Student: How can a nanobody grip a site where greasy side chains lie among polar groups that need hydrogen-bond partners? The target is a bacterial archease.

Its sequence is: MSEHTGYEILEHTADKGVRAWGRTLEELFENASRGMYRLVVDPAGKQADVILPVQVEVPDPLDRSDLLVKWLRELIYLTDVQKVVFIDFTVHRVTETTVEGEARGVTVQDNSMLDGAPVKAVTYHGLRLEQTPKGWEAEFYVYV

The starting nanobody is: EVQLVESGGGLVQAGGSLRLSCVASGITLSNSYTAWYRQPPGNERDWVATIYRGLTLYADSVKGRFTVSRDNAKNTLYLQMNSLEPEDTATYYCWDQLNAIWGQGTLVTVSS

Predicted complex (target, then binder):
């Protein structure tokens, strides 16, 4: 990962954690998504066969971290109901109330196609999203 | 029986328009990611357009010329194709992700 954009998995806790950063909010949301799904699947060598538009609207958000949680939860929801594990993400726009983008993934019939456990939930515990001199950084935790 | 049936293909001159329909039976399209794909003669099947819960995406090659839509009351997916080019010649298929099913296809031929 580059110093300006990327993610890392936080391995020293009982819950699975992800730290992500980007030069823009859009890049941050993309990298947060990549980090969360890296817990589920290794994208290397996989070809997406589904391209799905994703949009989240939060009319009265507490802050940008609320948007991030709602975005990540929508991806988990779509994985469950559309039987798709995402391997690539494009976030086009993050406003004060909306996130718009698309996700590309692989159709899955059962969990044997996964490299890790599916993510069950994204929590607010330990959640942060901050502007930094280099752009934006977030940290969040999931149950698997 | 679960099936998707495409119709509306045919021969059209370049610059013309066609509207394709995909009627679903035995399943409900409104709950699912649905999409149009096409297979040009001698080539692989390519993604064309997606609709999910009113949101749409298009391949770069058709953006601005094609419009995907769905009529939930008729359980029908549509593809409006305008400003057709010879490169649009292909068999067009509809796809329903939730049930993992293809239609039989409808041939579109665009002559120069």
């Amino acid at each position: 990962m580059s110093e300006h954009t990327g993610y890392e998995i936080l391995e020293h806790t009982a819950d699975k954690g992800v730290r992500a950063w980007g030069r823009t909010l859009e890049e941050l949301f993309e990298n947060a998504s990549r980090g969360m799904y890296r817990l589920v699947v290794d994208p290397a060598g996989k070809q997406a066969d589904v391209i799905l538009p994703v949009q989240v609207e939060v009319p009265d958000p507490l802050d940008r971290s609320d948007l991030l949680v709602k975005w990540l939860r929508e991806l988990i929801y779509l994985t469950d109901v559309q039987k798709v594990v995402f391997i690539d993400f494009t976030v086009h726009r993050v406003t004060e109330t909306t996130v718009e983008g698309e996700a590309r993934g692989v159709t899955v019939q059962d969990n044997s196609m996964l490299d890790g456990a599916p993510v069950k939930a994204v929590t607010y515990h330990g959640l942060r999203l901050e502007q930094t001199p280099k752009g934006w950084e977030a940290e969040f935790y999931v149950y698997v | 029986e679960v099936q998707l049936v495409e119709s509306g293909g045919g021969l059209v001159q370049a610059g013309g328009s066609l509207r394709l329909s995909c009627v679903a039976s035995g399943i409900t399209l409104s709950n699912s990611y649905t999409a149009w794909y096409r297979q040009p003669p001698g080539n692989e099947r390519d993604w064309v357009a997606t609709i999910y819960r009113g949101l749409t995406l298009y391949a770069d090659s058709v953006k601005g010329r094609f419009t995907v839509s769905r009529d939930n009351a008729k359980n029908t997916l549509y593809l409006q194709m305008n400003s057709l080019e010879p490169e649009d010649t292909a068999t067009y298929y509809c796809w329903d992700q939730l049930n993992a099913i293809w239609g039989q296809g409808t041939l579109v031929t665009v002559s120069s």

Tutor: The site spans strands and an adjoining helix, and a binder has to cover its nonpolar surface without stranding polar atoms away from water. All the structures and binding outcomes we discuss are computed, and none is measured. Numbering runs sequentially along each chain, without an antibody scheme.

Student: What happens with histidine in place of the binder's Tyr52 and glutamate in place of its Leu57?

Tutor: Both sit in CDR2. Tyr52 rests against target Leu52, Pro53 and Leu78, while Leu57 covers target Ile51, Leu52, Pro53 and Glu102. The variant is predicted to bind far worse than the start, and no reliable pose emerges. A carboxylate may suit neither that greasy patch nor the target's Glu102, but either edit could be responsible.

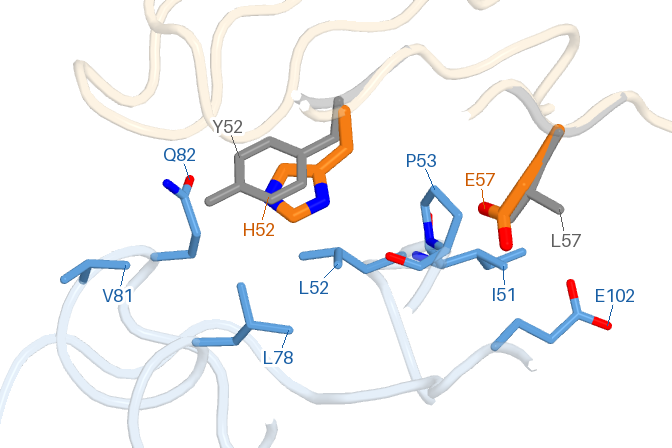
Histidine for Tyr52 and glutamate for Leu57 are overlaid on the earlier pose near target Pro53 and Glu102, with old side chains gray, new ones orange and target residues blue. In every panel, a dashed line is a polar contact in that particular model; the text follows the consensus of the predictions, so the two can differ.

Student: And lysine in place of Arg53, with phenylalanine in place of Leu55?

Tutor: In the same loop, Arg53 grazes target Tyr77, and Leu55 lies against target Pro53 and Gln55. Together the edits are expected to reduce affinity. The docking becomes uncertain. Perhaps the rigid ring fits poorly, though its effect is not isolated.

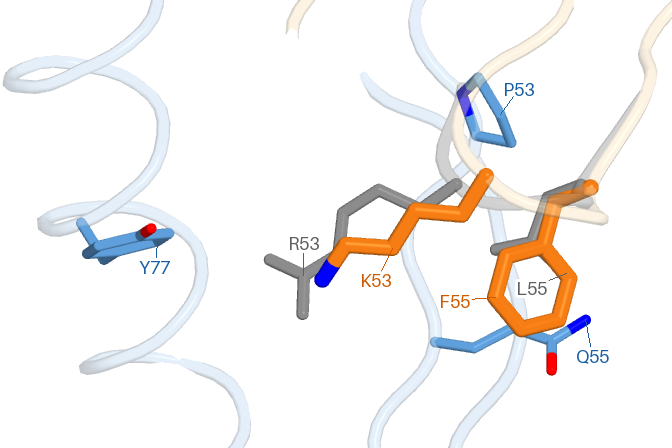
Lysine for Arg53 and phenylalanine for Leu55 appear with target Pro53, Gln55 and Tyr77.

Student: What about leucine in place of Tyr52?

Tutor: Replacing the ring that meets target Leu52, Pro53 and Leu78 is predicted to be harmless but no gain, so the start remains the running best. Leucine reaches only target Pro53, and binder Tyr33 loses its packing and hydrogen bond with target Ile51. Apparently another sizeable hydrophobic residue can stand in here.

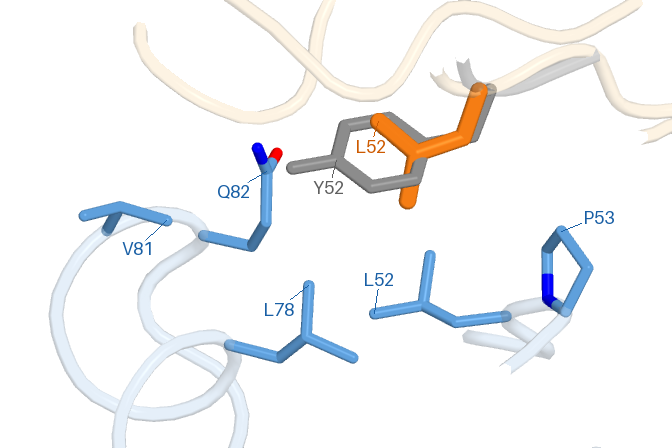
Leucine for Tyr52 is shown beside target Leu52, Pro53 and Leu78.

Student: How does alanine in place of Leu57 fare?

Tutor: This trims the side chain covering target Ile51, Leu52, Pro53 and Glu102, and is predicted to be very harmful. No dependable complex results, probably because a lone methyl group covers too little of that patch.

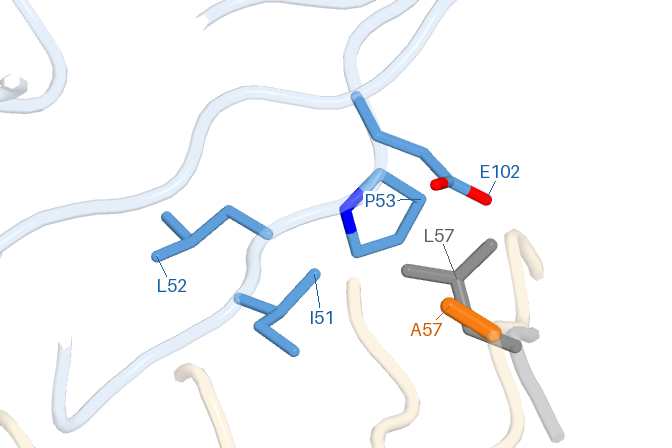
Alanine for Leu57 appears with target Ile51, Leu52, Pro53 and Glu102.

Student: What of glutamine in place of Ser32, plus phenylalanine in place of Leu55?

Tutor: Ser32, in CDR1, just brushes target Gln82, while Leu55 meets target Pro53 and Gln55. This pair is expected to reduce affinity sharply, leaving no trustworthy pose. Phenylalanine is now common to two losing variants, which casts suspicion on it without proving it the cause.

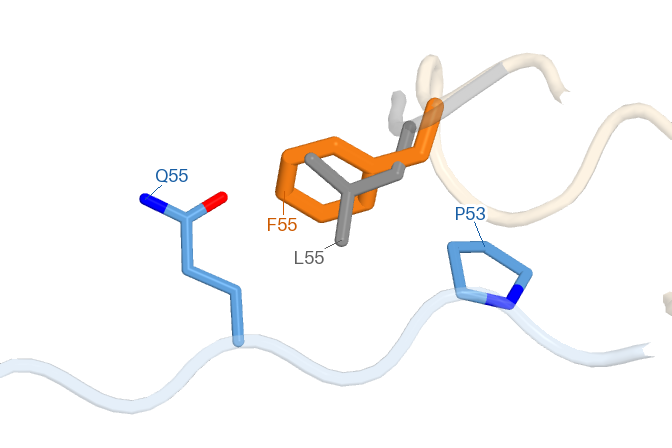
Phenylalanine for Leu55 is drawn beside target Pro53 and Gln55.

Student: And valine in place of Leu57?

Tutor: This is again the leucine over target Ile51, Leu52, Pro53 and Glu102. The variant is predicted to bind better and becomes the running best. Valine keeps target Pro53 and Glu102. Meanwhile Tyr33, in the binder's CDR1, leaves target Val50 and Ile51, meets target Leu78 and Gln82, and moves its hydrogen bond from the backbone of target Ile51 to that of Pro53. Valine may be short enough to let the interface resettle while supplying bulk that alanine lacks.

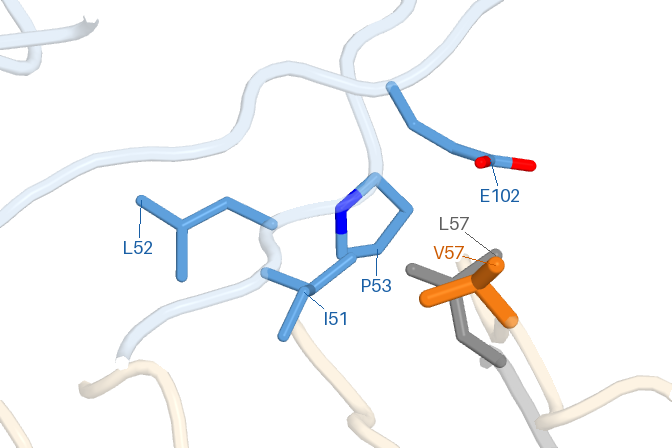
Valine for Leu57 is shown with target Ile51, Leu52, Pro53 and Glu102.

Student: What comes of valine in place of Gln97 and lysine in place of Leu98?

Tutor: These are in CDR3. Gln97 lies against target Val50 and Val84 and hydrogen-bonds to target Thr107 and the backbone of target Gln82. Leu98 skims target Val81 and Gln82. The pair is expected to enhance affinity greatly, and both edits join Val57 in the running best. Val97 only lightly touches target Val50, Leu52, Gln82 and Val84, while Lys98 settles against target Val81. Valine may suit these largely nonpolar surroundings despite the lost hydrogen bonds, and lysine's methylenes can pack too, but the credit cannot be divided.

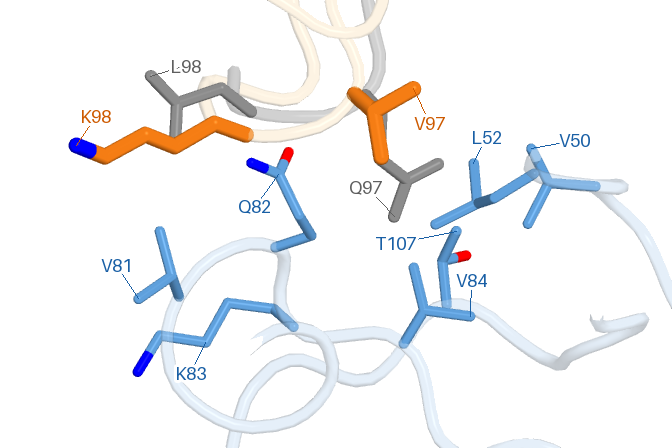
Valine for Gln97 and lysine for Leu98 appear among target Val50, Val81, Gln82 and Val84.

Student: What does threonine in place of Val57 do?

Tutor: In the running best, Val57 contacts target Ile51, Pro53 and Glu102. The edit is predicted to be harmful. Threonine gains a hydrogen bond to target Glu102 but loses target Ile51. Elsewhere, binder Leu55 and Val97 pick up target Val54 and Val50 respectively, and Lys98 leaves target Val81. Since threonine and valine have similar shapes, the new bond may not repay the cost of taking a hydroxyl out of water.

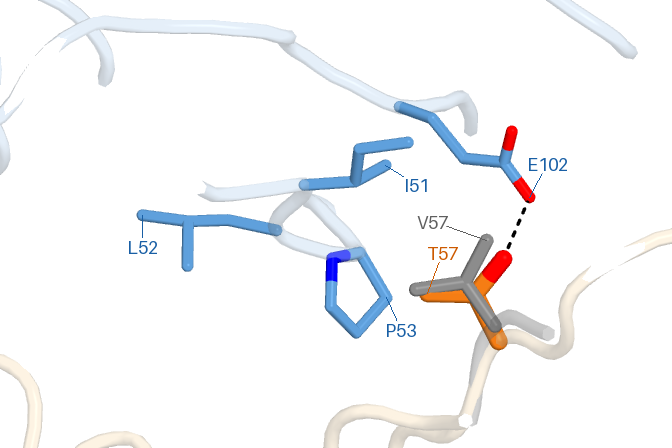
Threonine for Val57 is drawn near target Ile51, Pro53 and Glu102.

Student: How about glutamine in place of Val97, with glycine in place of Ala100?

Tutor: Val97 brushes target Val50, Leu52, Gln82 and Val84, whereas Ala100, also in CDR3, has no lasting contact. The variant is predicted to bind far worse and cannot be placed with confidence. That fits a preference for valine, although glycine could also loosen the loop.

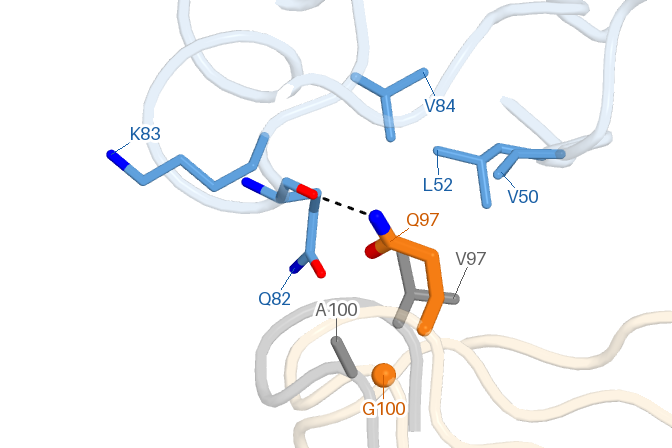
Glutamine for Val97 and glycine for Ala100 appear with target Val50, Leu52, Gln82 and Val84.

Student: And arginine in place of Tyr52, with serine in place of Val97?

Tutor: Tyr52 by now only grazes target Pro53, and Val97 has those same light contacts. These edits are predicted to be very harmful, with no convincing pose. Both make their positions more polar, which may be the trouble at either or both.

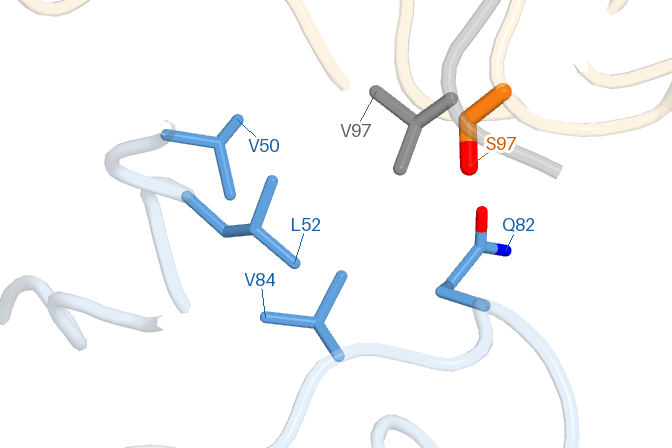
Serine for Val97 is overlaid on the earlier pose near target Val50, Leu52, Gln82 and Val84.

Student: What about aspartate in place of Tyr52, alone?

Tutor: The tyrosine has just that glancing contact with target Pro53, yet the edit is expected to reduce affinity severely. No clear docking remains. So slight a contact does not explain the loss; the charge may be unwelcome, or the loop may need a larger hydrophobic residue.

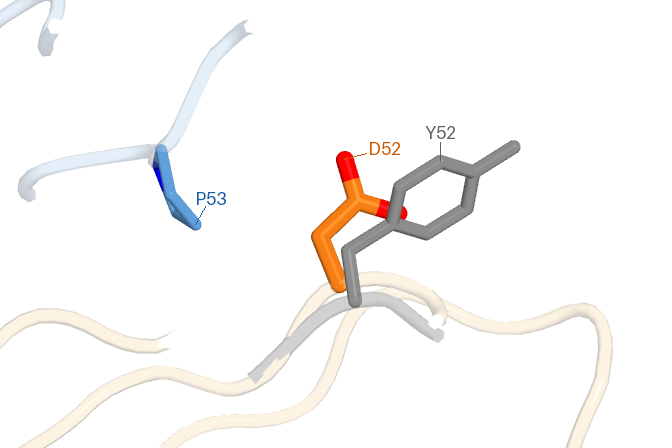
Aspartate for Tyr52 is overlaid on the earlier pose beside target Pro53.

Student: What follows from histidine in place of Leu55 and aspartate in place of Lys98?

Tutor: Leu55 rests on target Pro53 and Gln55, and Lys98 on target Val81. This variant is predicted to bind much worse, and its placement is unresolved. Packing could suffer at the strand, the helix or both.

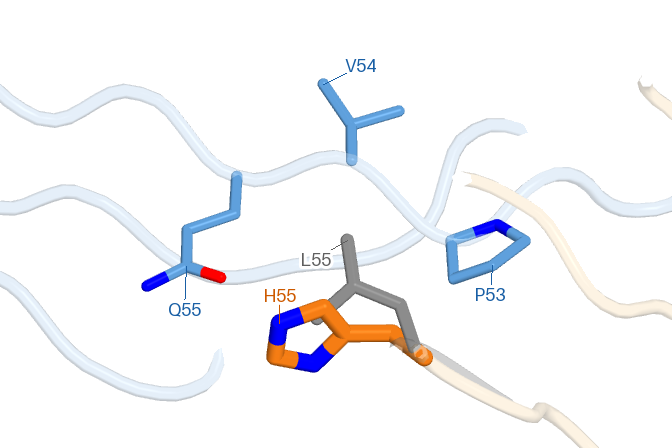
Histidine for Leu55 is overlaid on the earlier pose near target Pro53, Val54 and Gln55.

Student: And serine in place of Gly54, with serine in place of Trp95?

Tutor: Gly54, in CDR2, has no stable contact, while the framework's Trp95 leans on target Thr107. The pair is predicted to be helpful, and both serines enter the running best. Neither holds a steady contact, but binder Lys98 now also lies against target Gln82. Removing the bulky ring might let CDR3 settle, though the contacts explain little and neither edit is isolated.

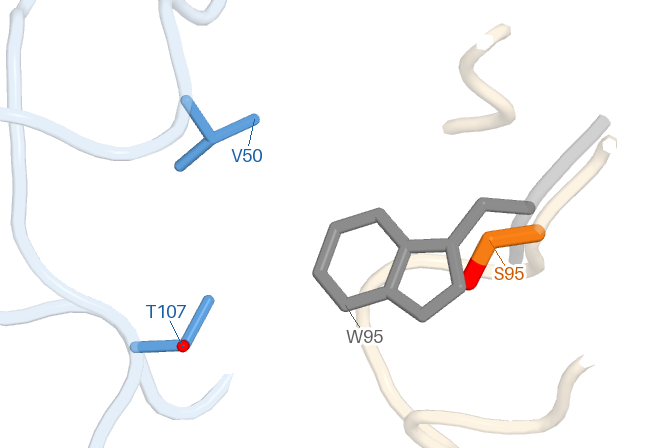
Serine for Trp95 is shown with target Val50 and Thr107.

Student: How does glutamate in place of Tyr33 turn out?

Tutor: Tyr33 nestles among target Leu52, Pro53, Leu78 and Gln82 and hydrogen-bonds to that proline's backbone. The edit is expected to reduce affinity greatly. The nanobody adopts a different pose, where Glu33 forms a salt bridge with target Arg73 and hydrogen bonds with target Thr123 and the backbone of target Tyr124. The ring probably anchors the original site, and polar contacts elsewhere do not make up for it.

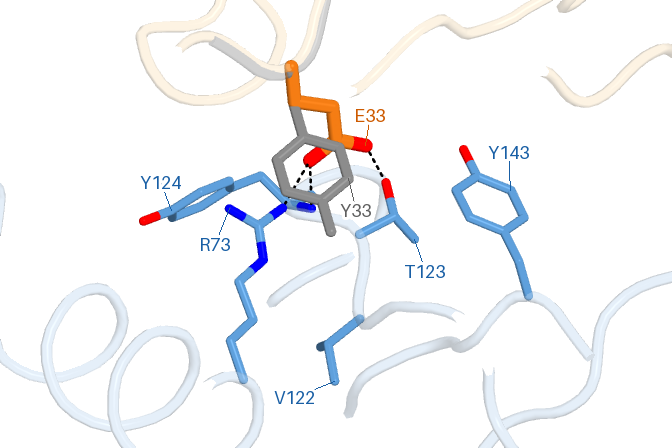
Glutamate for Tyr33 appears near target Arg73, Thr123 and Tyr124, with the old binder overlaid on the new pose.

Student: What about methionine in place of Leu55?

Tutor: Exchanging the leucine on target Pro53 and Gln55 is predicted to be harmless, with no advantage, so leucine stays. Methionine keeps both contacts and adds target Val54. A flexible nonpolar chain of similar size seems to do the same job.

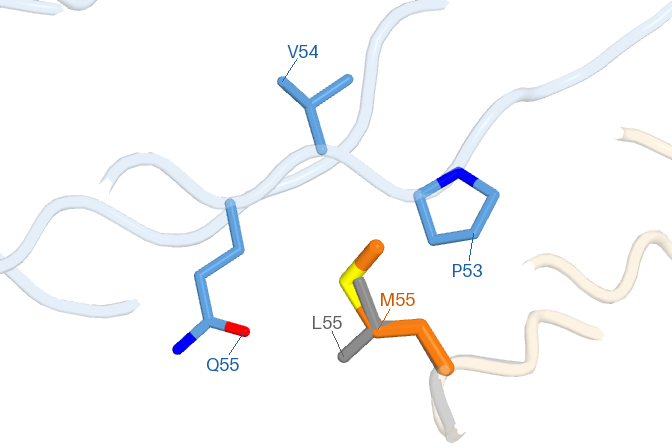
Methionine for Leu55 is drawn with target Pro53, Val54 and Gln55.

Student: And leucine in place of Thr56?

Tutor: This CDR2 threonine scarcely reaches target Pro53. The variant is predicted to bind about as well as the running best and is not carried forward. Leucine's contact is equally faint, suggesting that this side chain contributes little.

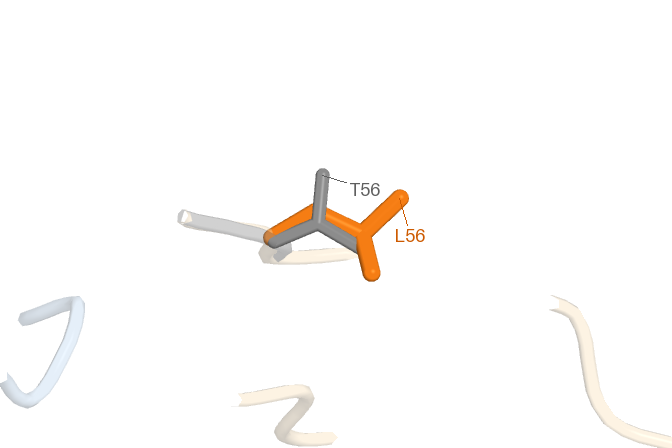
Leucine for Thr56 is shown with no target residue near enough to draw.

Student: What does proline in place of Tyr52 do?

Tutor: In the running best, Tyr52 has no persistent target contact. Even so, proline is predicted to be very harmful, and no credible pose is found. Lost contacts cannot account for that. Proline restricts the backbone and removes its amide hydrogen, so it may distort CDR2.

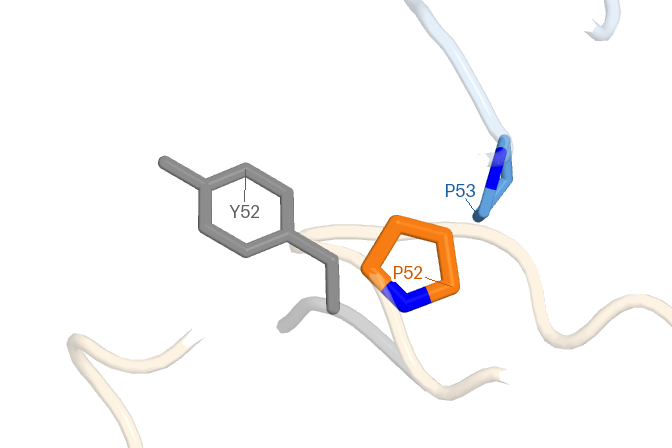
Proline for Tyr52 is overlaid on the earlier pose near target Pro53.

Student: Which design is best overall?

Tutor: The one carrying Ser54, Val57, Ser95, Val97 and Lys98. It is predicted to bind far better than the start, with a confidently modelled interface.

Its sequence is: EVQLVESGGGLVQAGGSLRLSCVASGITLSNSYTAWYRQPPGNERDWVATIYRSLTVYADSVKGRFTVSRDNAKNTLYLQMNSLEPEDTATYYCSDVKNAIWGQGTLVTVSS

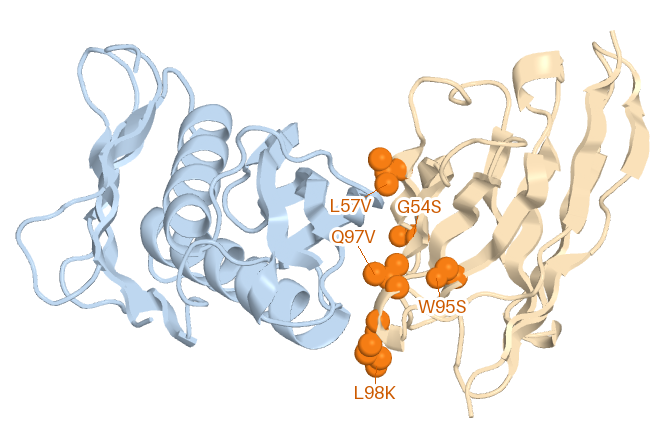
The whole final complex shows the target in pale blue, the binder in pale orange and side chains that differ from the start as orange spheres.

Student: So what does this target want from a binder?

Tutor: The predictions favor nonpolar cover for the target strand from Val50 to Gln55, together with hydrogen bonds to the target's backbone. Binder Tyr33 supplies both and bridges to the helix. Binder Tyr37 and Thr50 bond to the backbone at target Asp49 and Ile51 respectively, and binder Trp47 covers target Val50 and Ile51, though no variant probes those three binder positions.

In CDR2, they favor valine at 57, leucine or methionine at 55, and tyrosine at 52, where leucine also serves in the starting design. In CDR3, they favor the pairing of Val97, against target Leu52 in the final model, with Lys98, against target Val81 and Gln82. The binder's serines at 54 and 95 are likewise supported only as a pair.

They disfavor glutamate at binder position 33, aspartate or proline at 52, and alanine or threonine at 57. Rings at 55, polar residues at 97 and aspartate at 98 are suspect, but only from combined edits. An added hydrogen bond or salt bridge does not by itself improve predicted binding here, and a residue with little contact is not necessarily free to change.